Researcher: The target is a bacterial PilZ domain-containing protein: MSDSTNQNDDRRQNYRIIYPETYHPSLMIRNIQYDILDLSETGVRFKLKENVKLPGDLFHAEVKLHNDSTVEILGRIIRITGQHAAMFMVVKKIPYQVILAEQAYLRNMD

The starting minibinder is: MNLYKDPEEDNEMFQDAIDLLQELREKRKNGTLSEEEEEVAEAVEEYLIEQYESAEENYAEEMREELIKNGLLKPKN

Folding the sequences together gives this model.
């Protein structure tokens, strides 16, 4: 029986897509485009650009996906490690259905 | 290409979110918190609780301790 009565067992929110070298969605911050390295409902990890400063506070941004669709997000940079940065989003974030659509797209690239 | 789960990274994100919440609470104390930042602070609290409720056993106690420290859960006693 698949119904275990546990309705708060929603572990998918942390699942990530790790993008291959052949395709990266774009993160747009203040008209500057960054390559997204991985994506979850609440997180975007992307490649830094030399001599480009990131916002120090909350900011709005857009994620541009494989089908020209965009998702508006709101968050802040919470981690910089080497040449990568992570943005954390909570109010405006990536819908799970978008994560699934990206997964399907990547599967079909073969 | 499968979806990936990384509990260590999830725990690091949890800790970073705790740091963000503390930062926002300090701004509230100082009177510099915007309405948008208040909305984010509320959402961060919800995020932290959800992470704890779905946490793997290895990280659950650490997360519980952080939530108690930050007033989001009641101590056992």
């Amino acid at each position: 029986m698949s119904d275990s009565t546990n309705q708060n067992d929603d572990r998918r929110q942390n699942y990530r897509i790790i993008y291959p070298e052949t395709y990266h969605p774009s993160l747009m911050i203040r008209n500057i485009q960054y390559d997204i390295l991985d994506l979850s409902e609440t997180g975007v990890r992307f490649k830094l650009k030399e001599n480009v400063k990131l916002p120090g506070d909350l900011f709005h941004a857009e994620v541009k996906l494989h089908n020209d669709s965009t998702v508006e997000i709101l968050g802040r940079i919470i981690r910089i490690t080497g040449q990568h940065a992570a943005m954390f989003m909570v109010v405006k974030k990536i819908p799970y259905q978008v994560i699934l659509a990206e997964q399907a797209y990547l599967r079909n690239m073969d | 290409m499968n979806l990936y789960k990384d509990p260590e990274e999830d725990n690091e994100m949890f800790q970073d979110a705790i740091d963000l919440l503390q930062e926002l609470r300090e701004k509230r104390k100082n009177g510099t918190l915007s309405e948008e930042e208040e909305e984010v602070a509320e959402a961060v609290e919800e995020y932290l609780i959800e992470q704890y409720e779905s946490a793997e056993e290895n990280y659950a106690e650490e997360m519980r301790e952080e939530l108690i420290k930050n007033g989001l859960l009641k101590p056992k006693n």

Where do they meet?

Modeller: Binder helices 1 and 2 cover target strands bearing hydrophobic I78, F88 and V90, flanked by R76 and R79. The binder's N-terminal loop runs along target Y15 to I18. All structures and binding changes here come from computation, not measurement.

Researcher: What does K5→W/E36→F do to the interaction?

Modeller: It is predicted to loosen it greatly. In the loop, W5 replaces a like-charge encounter with target R11 by packing. On helix 2, however, F36 cannot keep glutamate's hydrogen bond to target H60, which may outweigh that. The starting design stays.

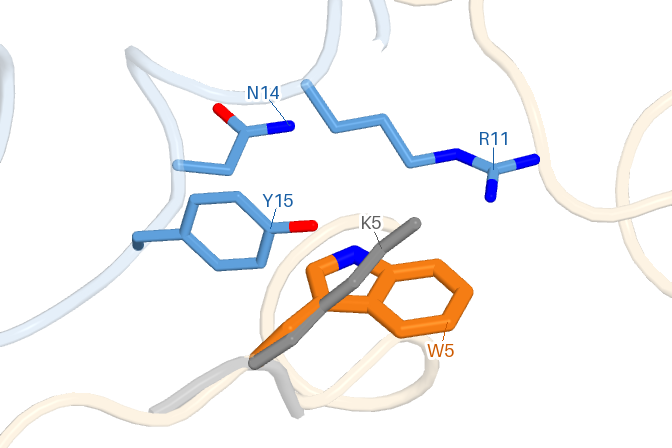
K5→W near target R11, N14 and Y15, with the old side chain gray, the new one orange and target residues blue. Here and below, any dashes link polar atoms that lie close in one sampled model; the discussion ignores those that don't recur across predictions.

Researcher: Briefly, M1→F/E12→D/V40→I and binding?

Modeller: Predicted binding suffers badly. I40 reaches more hydrophobic surface, but F1 leaves target P20 and L106, and the shorter D12 loses the salt bridge to target R79.

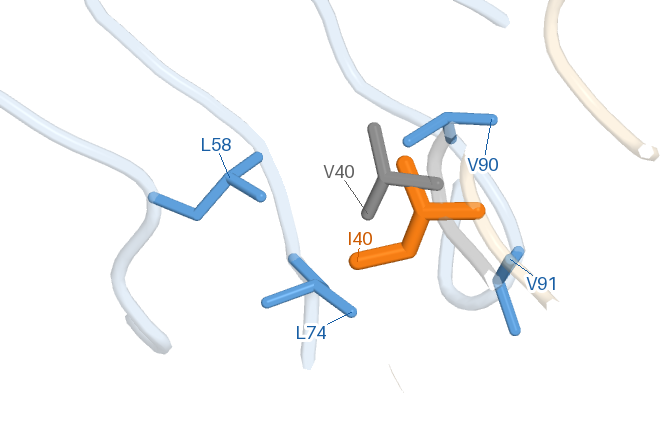
V40→I with target L58, L74 and V90.

Researcher: Is L20→R/A43→E expected to enhance or reduce affinity?

Modeller: It is expected to reduce it sharply, and no reliable pose emerges. Binder L20 lay against target R76 and F88, and A43 against V90. Charges probably suit this greasy patch poorly.

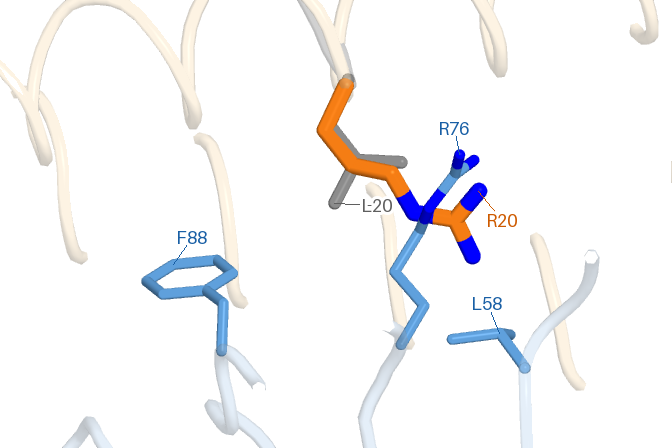
L20→R overlaid on the earlier pose, with target L58, R76 and F88.

Researcher: Does the Y4→F/E37→S/Y47→H variant bind more tightly than the best design so far?

Modeller: No, predicted binding is weaker. F4 and H47 keep their predecessors' contacts, but S37 only grazes target L58, and binder A43 leaves target V90. Thinner helix 2 packing may be responsible.

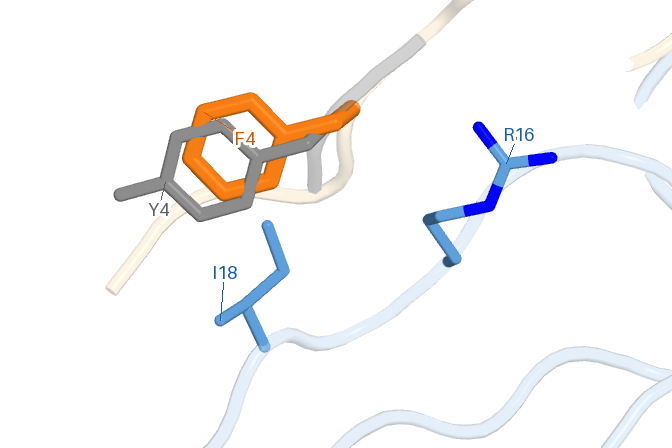
Y4→F with target R16 and I18.

Researcher: How does L3→N/Y4→D affect the interaction?

Modeller: It loosens considerably in the model. Binder L3 nestled among target Y15, I17, I99 and Q103, while Y4 lay on I18 and made a backbone hydrogen bond to R16. The small polar replacements merely brush the surface, apparently unmooring the loop.

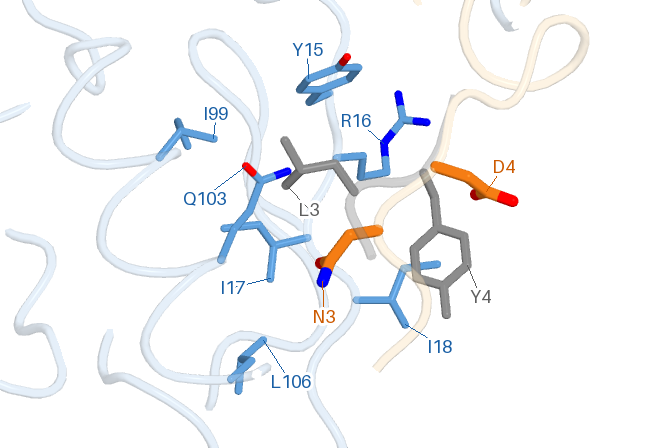
L3→N/Y4→D with target Y15, R16, I17, I18 and I99.

Researcher: And E9→R/E12→Q/M13→D?

Modeller: That improves predicted binding. On helix 1, D13 trades packing on target I78 and F88 for salt bridges to R16 and R79, while Q12 rests on R79 without its former bridge. R9 pairs with target D38, despite nearby arginines. An acid between target arginines plausibly helps, though no mutation is isolated. All three carry forward into the best design so far.

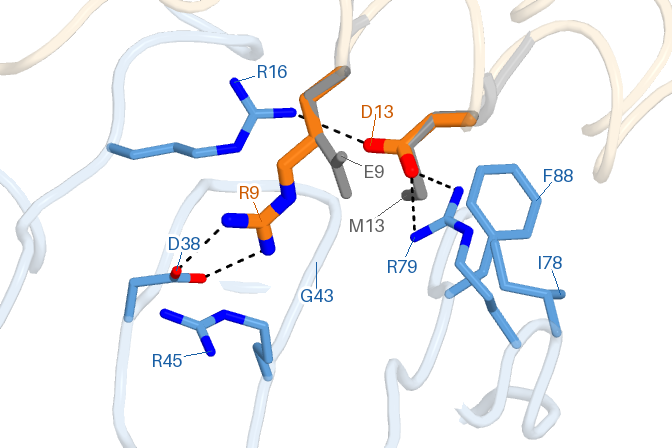
E9→R and M13→D with target R16, D38, R45 and R79.

Researcher: Should L3→S/E37→S raise or lower affinity?

Modeller: It is expected to lower it. S3 keeps only target I17 from leucine's pocket, and S37 hardly reaches target L58. Both serines seem too small.

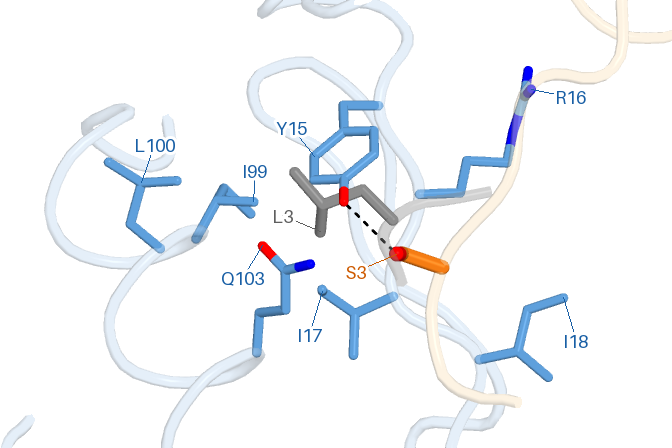
L3→S with target Y15, I17, I99 and Q103.

Researcher: Does M1→N/R9→Q bind more tightly?

Modeller: No, predicted binding is essentially unchanged, so it isn't kept. N1 loses a backbone hydrogen bond to target Q103. Q9 gives up the bridge to target D38 but also escapes repulsion from the arginines, which may compensate.

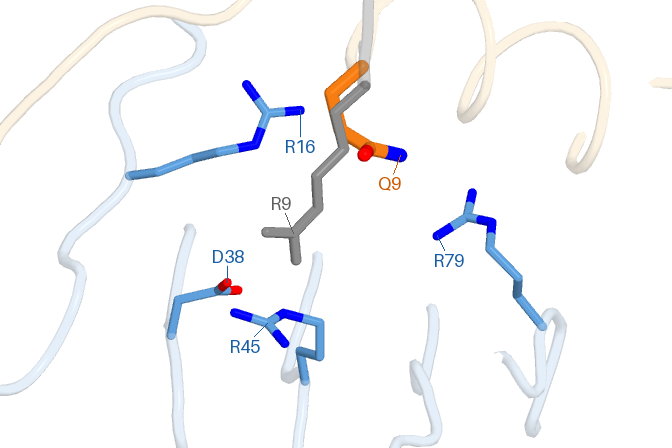
R9→Q with target R16, D38, R45 and R79.

Researcher: What does D6→E/Q12→H do?

Modeller: It greatly loosens the modelled interaction. E6 gains a salt bridge to target R107, but the pose shifts: binder L3 leaves target Y15 and Q103, and Y4 loses its backbone bond to target R16. H12 scarcely meets target R79. The new bridge seems a poor trade for the loop's anchoring.

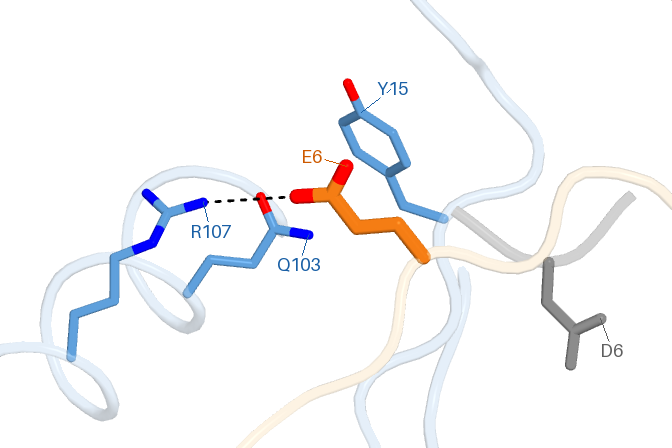
D6→E near target Y15, Q103 and R107, with the old binder overlaid on the new pose.

Researcher: A17→L/A43→D/A60→K and binding?

Modeller: The prediction is that binding is impaired. L17 still contacts target F88, and K60 has no stable partner. D43 bonds to target K93 and the V91 backbone, but abandons V90, and binder L20 loses target F88. Those polar gains may not repay the lost packing.

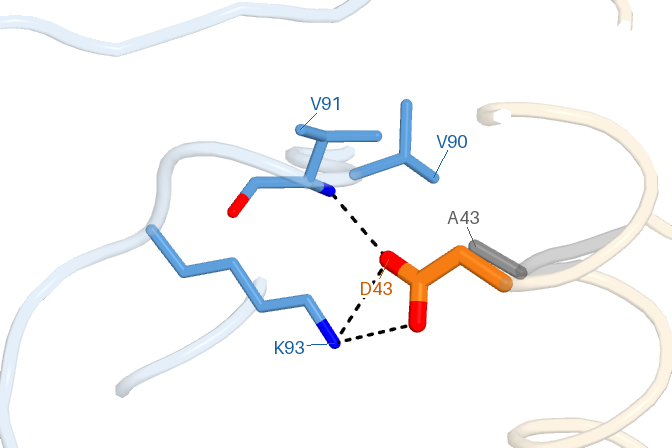
A43→D with target V90, V91 and K93.

Researcher: Is N2→H/E57→N expected to be enhancing or reducing?

Modeller: Neither, and it isn't adopted. Binder position 2 only skims the target, and position 57, on helix 3, makes no lasting contact with either side chain.

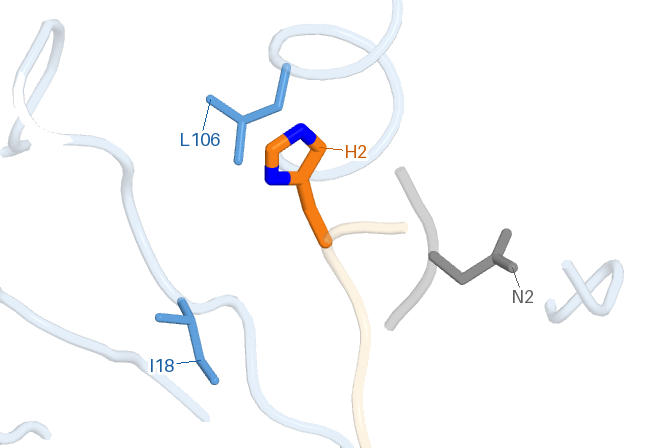
N2→H near target I18 and L106, with the old binder overlaid on the new pose.

Researcher: Does L3→Q/E36→H beat the best design so far?

Modeller: No, predicted binding is far weaker. Q3 hydrogen-bonds to target Q103 but loses I17, Y96 and I99, while H36 loses the bond to target H60. Either loss could matter.

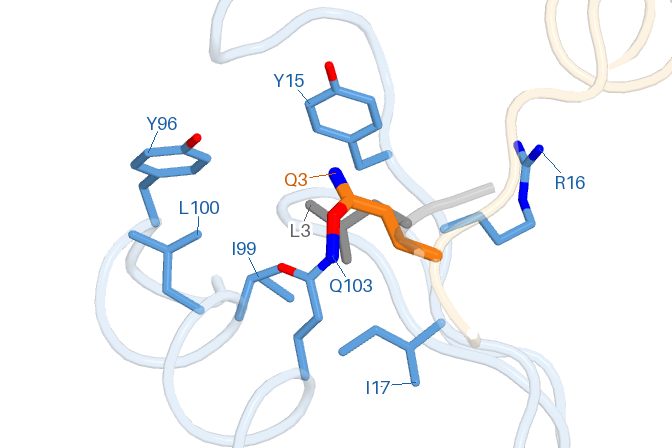
L3→Q with target I17, Y96, I99 and Q103.

Researcher: What happens to the interaction with L3→F/D16→R/E36→D?

Modeller: It is predicted to loosen severely. F3 preserves most of leucine's contacts. However, binder R16 puts a positive charge where aspartate paired with target R79, and D36, presumably too short, leaves target H60 and L74.

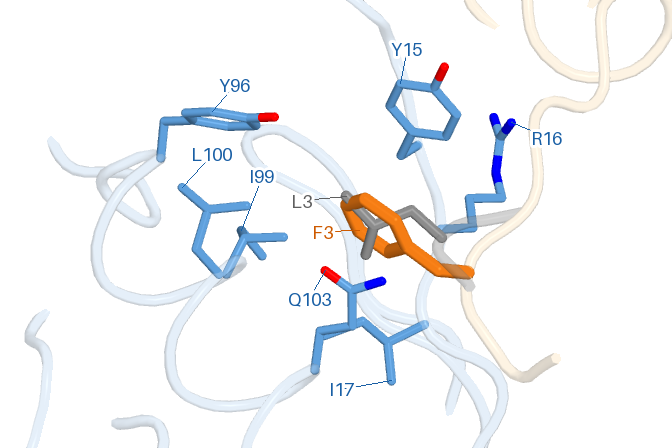
L3→F with target Y15, I17, I99 and Q103.

Researcher: And binding with D16→Q/E39→K?

Modeller: No real effect is predicted, so nothing carries forward. Q16 loses the bridge to target R79 but stays on I78, and K39 largely leaves target V91. Added packing by binder V40 and V44 on target V90 may offset this.

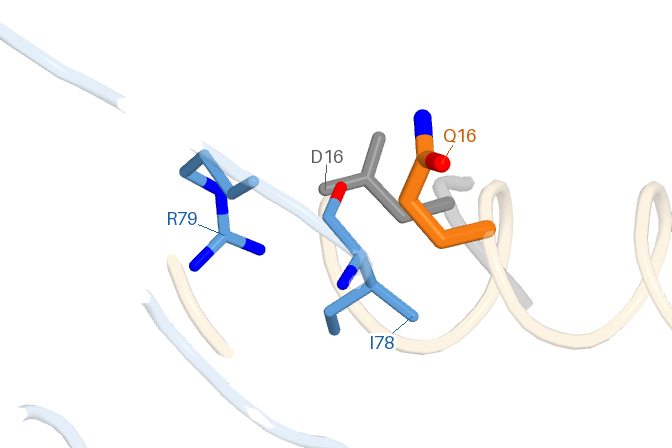
D16→Q with target I78 and R79.

Researcher: Would D10→G/E37→D/E57→A enhance or reduce affinity?

Modeller: A large reduction is expected, with no trustworthy pose. Binder D10 had bonded to target N14 and R16, and E37 had touched L58. Glycine removes those bonds and may destabilize helix 1, making it a likely but unproven cause.

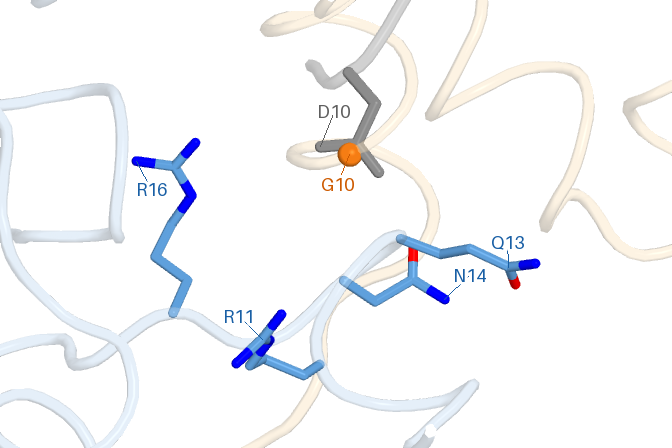
D10→G with target Q13, N14 and R16.

Researcher: Does A17→L/L20→W bind more tightly?

Modeller: Yes, it is predicted to, and it becomes the best design so far. W20 gives up target F88 and spreads across L58, G75, R76 and V90, while L17 covers F88. The broad ring probably fills this surface better. L17 also appeared in a weaker variant, so it may depend on its partners.

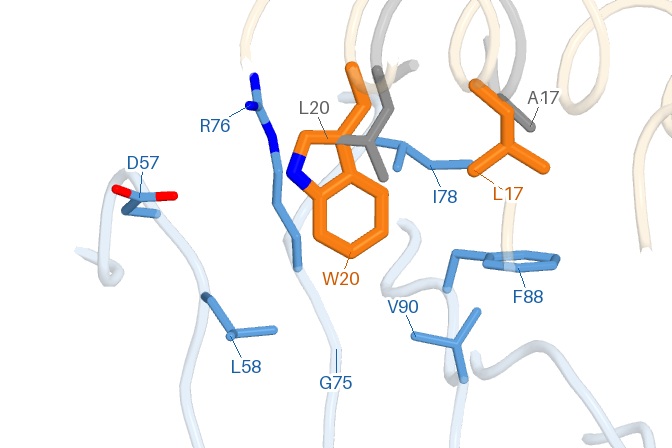
A17→L/L20→W with target L58, G75, R76, F88 and V90.

Researcher: What does V44→I/Q51→A do to the interaction?

Modeller: Nothing notable; the predicted interaction holds, and the variant isn't kept. Binder position 44 only brushes target V90 either way. A51 drops a hydrogen bond to target N14, which therefore looks dispensable.

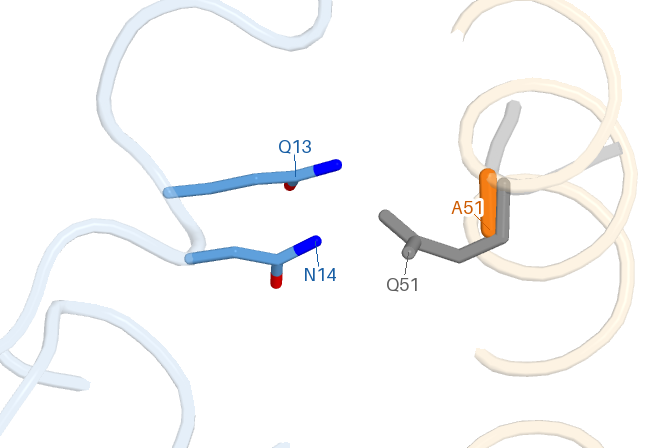
Q51→A with target Q13 and N14.

Researcher: Which design comes out best overall?

Modeller: The one carrying E9→R/E12→Q/M13→D/A17→L/L20→W, with a confidently modelled interface and better predicted binding than the start: MNLYKDPERDNQDFQDLIDWLQELREKRKNGTLSEEEEEVAEAVEEYLIEQYESAEENYAEEMREELIKNGLLKPKN

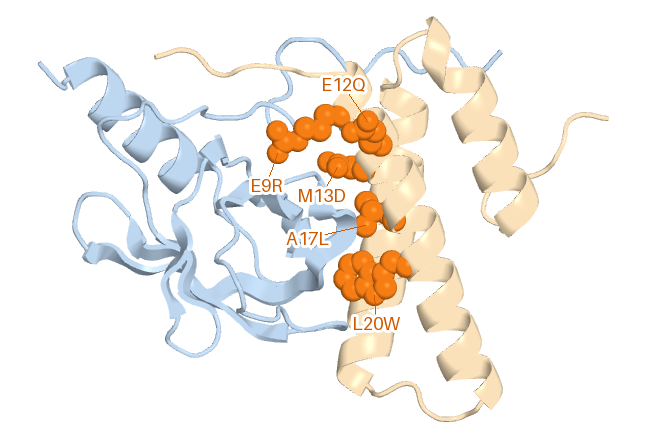
The final complex, with the target pale blue, the binder pale orange and changed side chains as orange spheres.

Researcher: What does this target want from a binder?

Modeller: The predictions favor a hydrophobic centre with acids around it, although grouped mutations leave individual roles inferred. Binder L17 and W20, supported by V40, A43 and Y47, cover target L58, F88 and V90. Binder D10 and D13 pair with target R16, D13 also with R79, and E36 reaches target H60. In the loop, L3 fills the pocket by target Y15 and I17, while an aromatic at position 4 lies on I18.

Binder positions 9, 39, 51 and 57 look more forgiving, and 16 tolerates neutral glutamine. The predictions argue against charges at 20 or 43, polar residues at 3, glycine at 10, replacing E36, and new salt bridges that cost existing packing.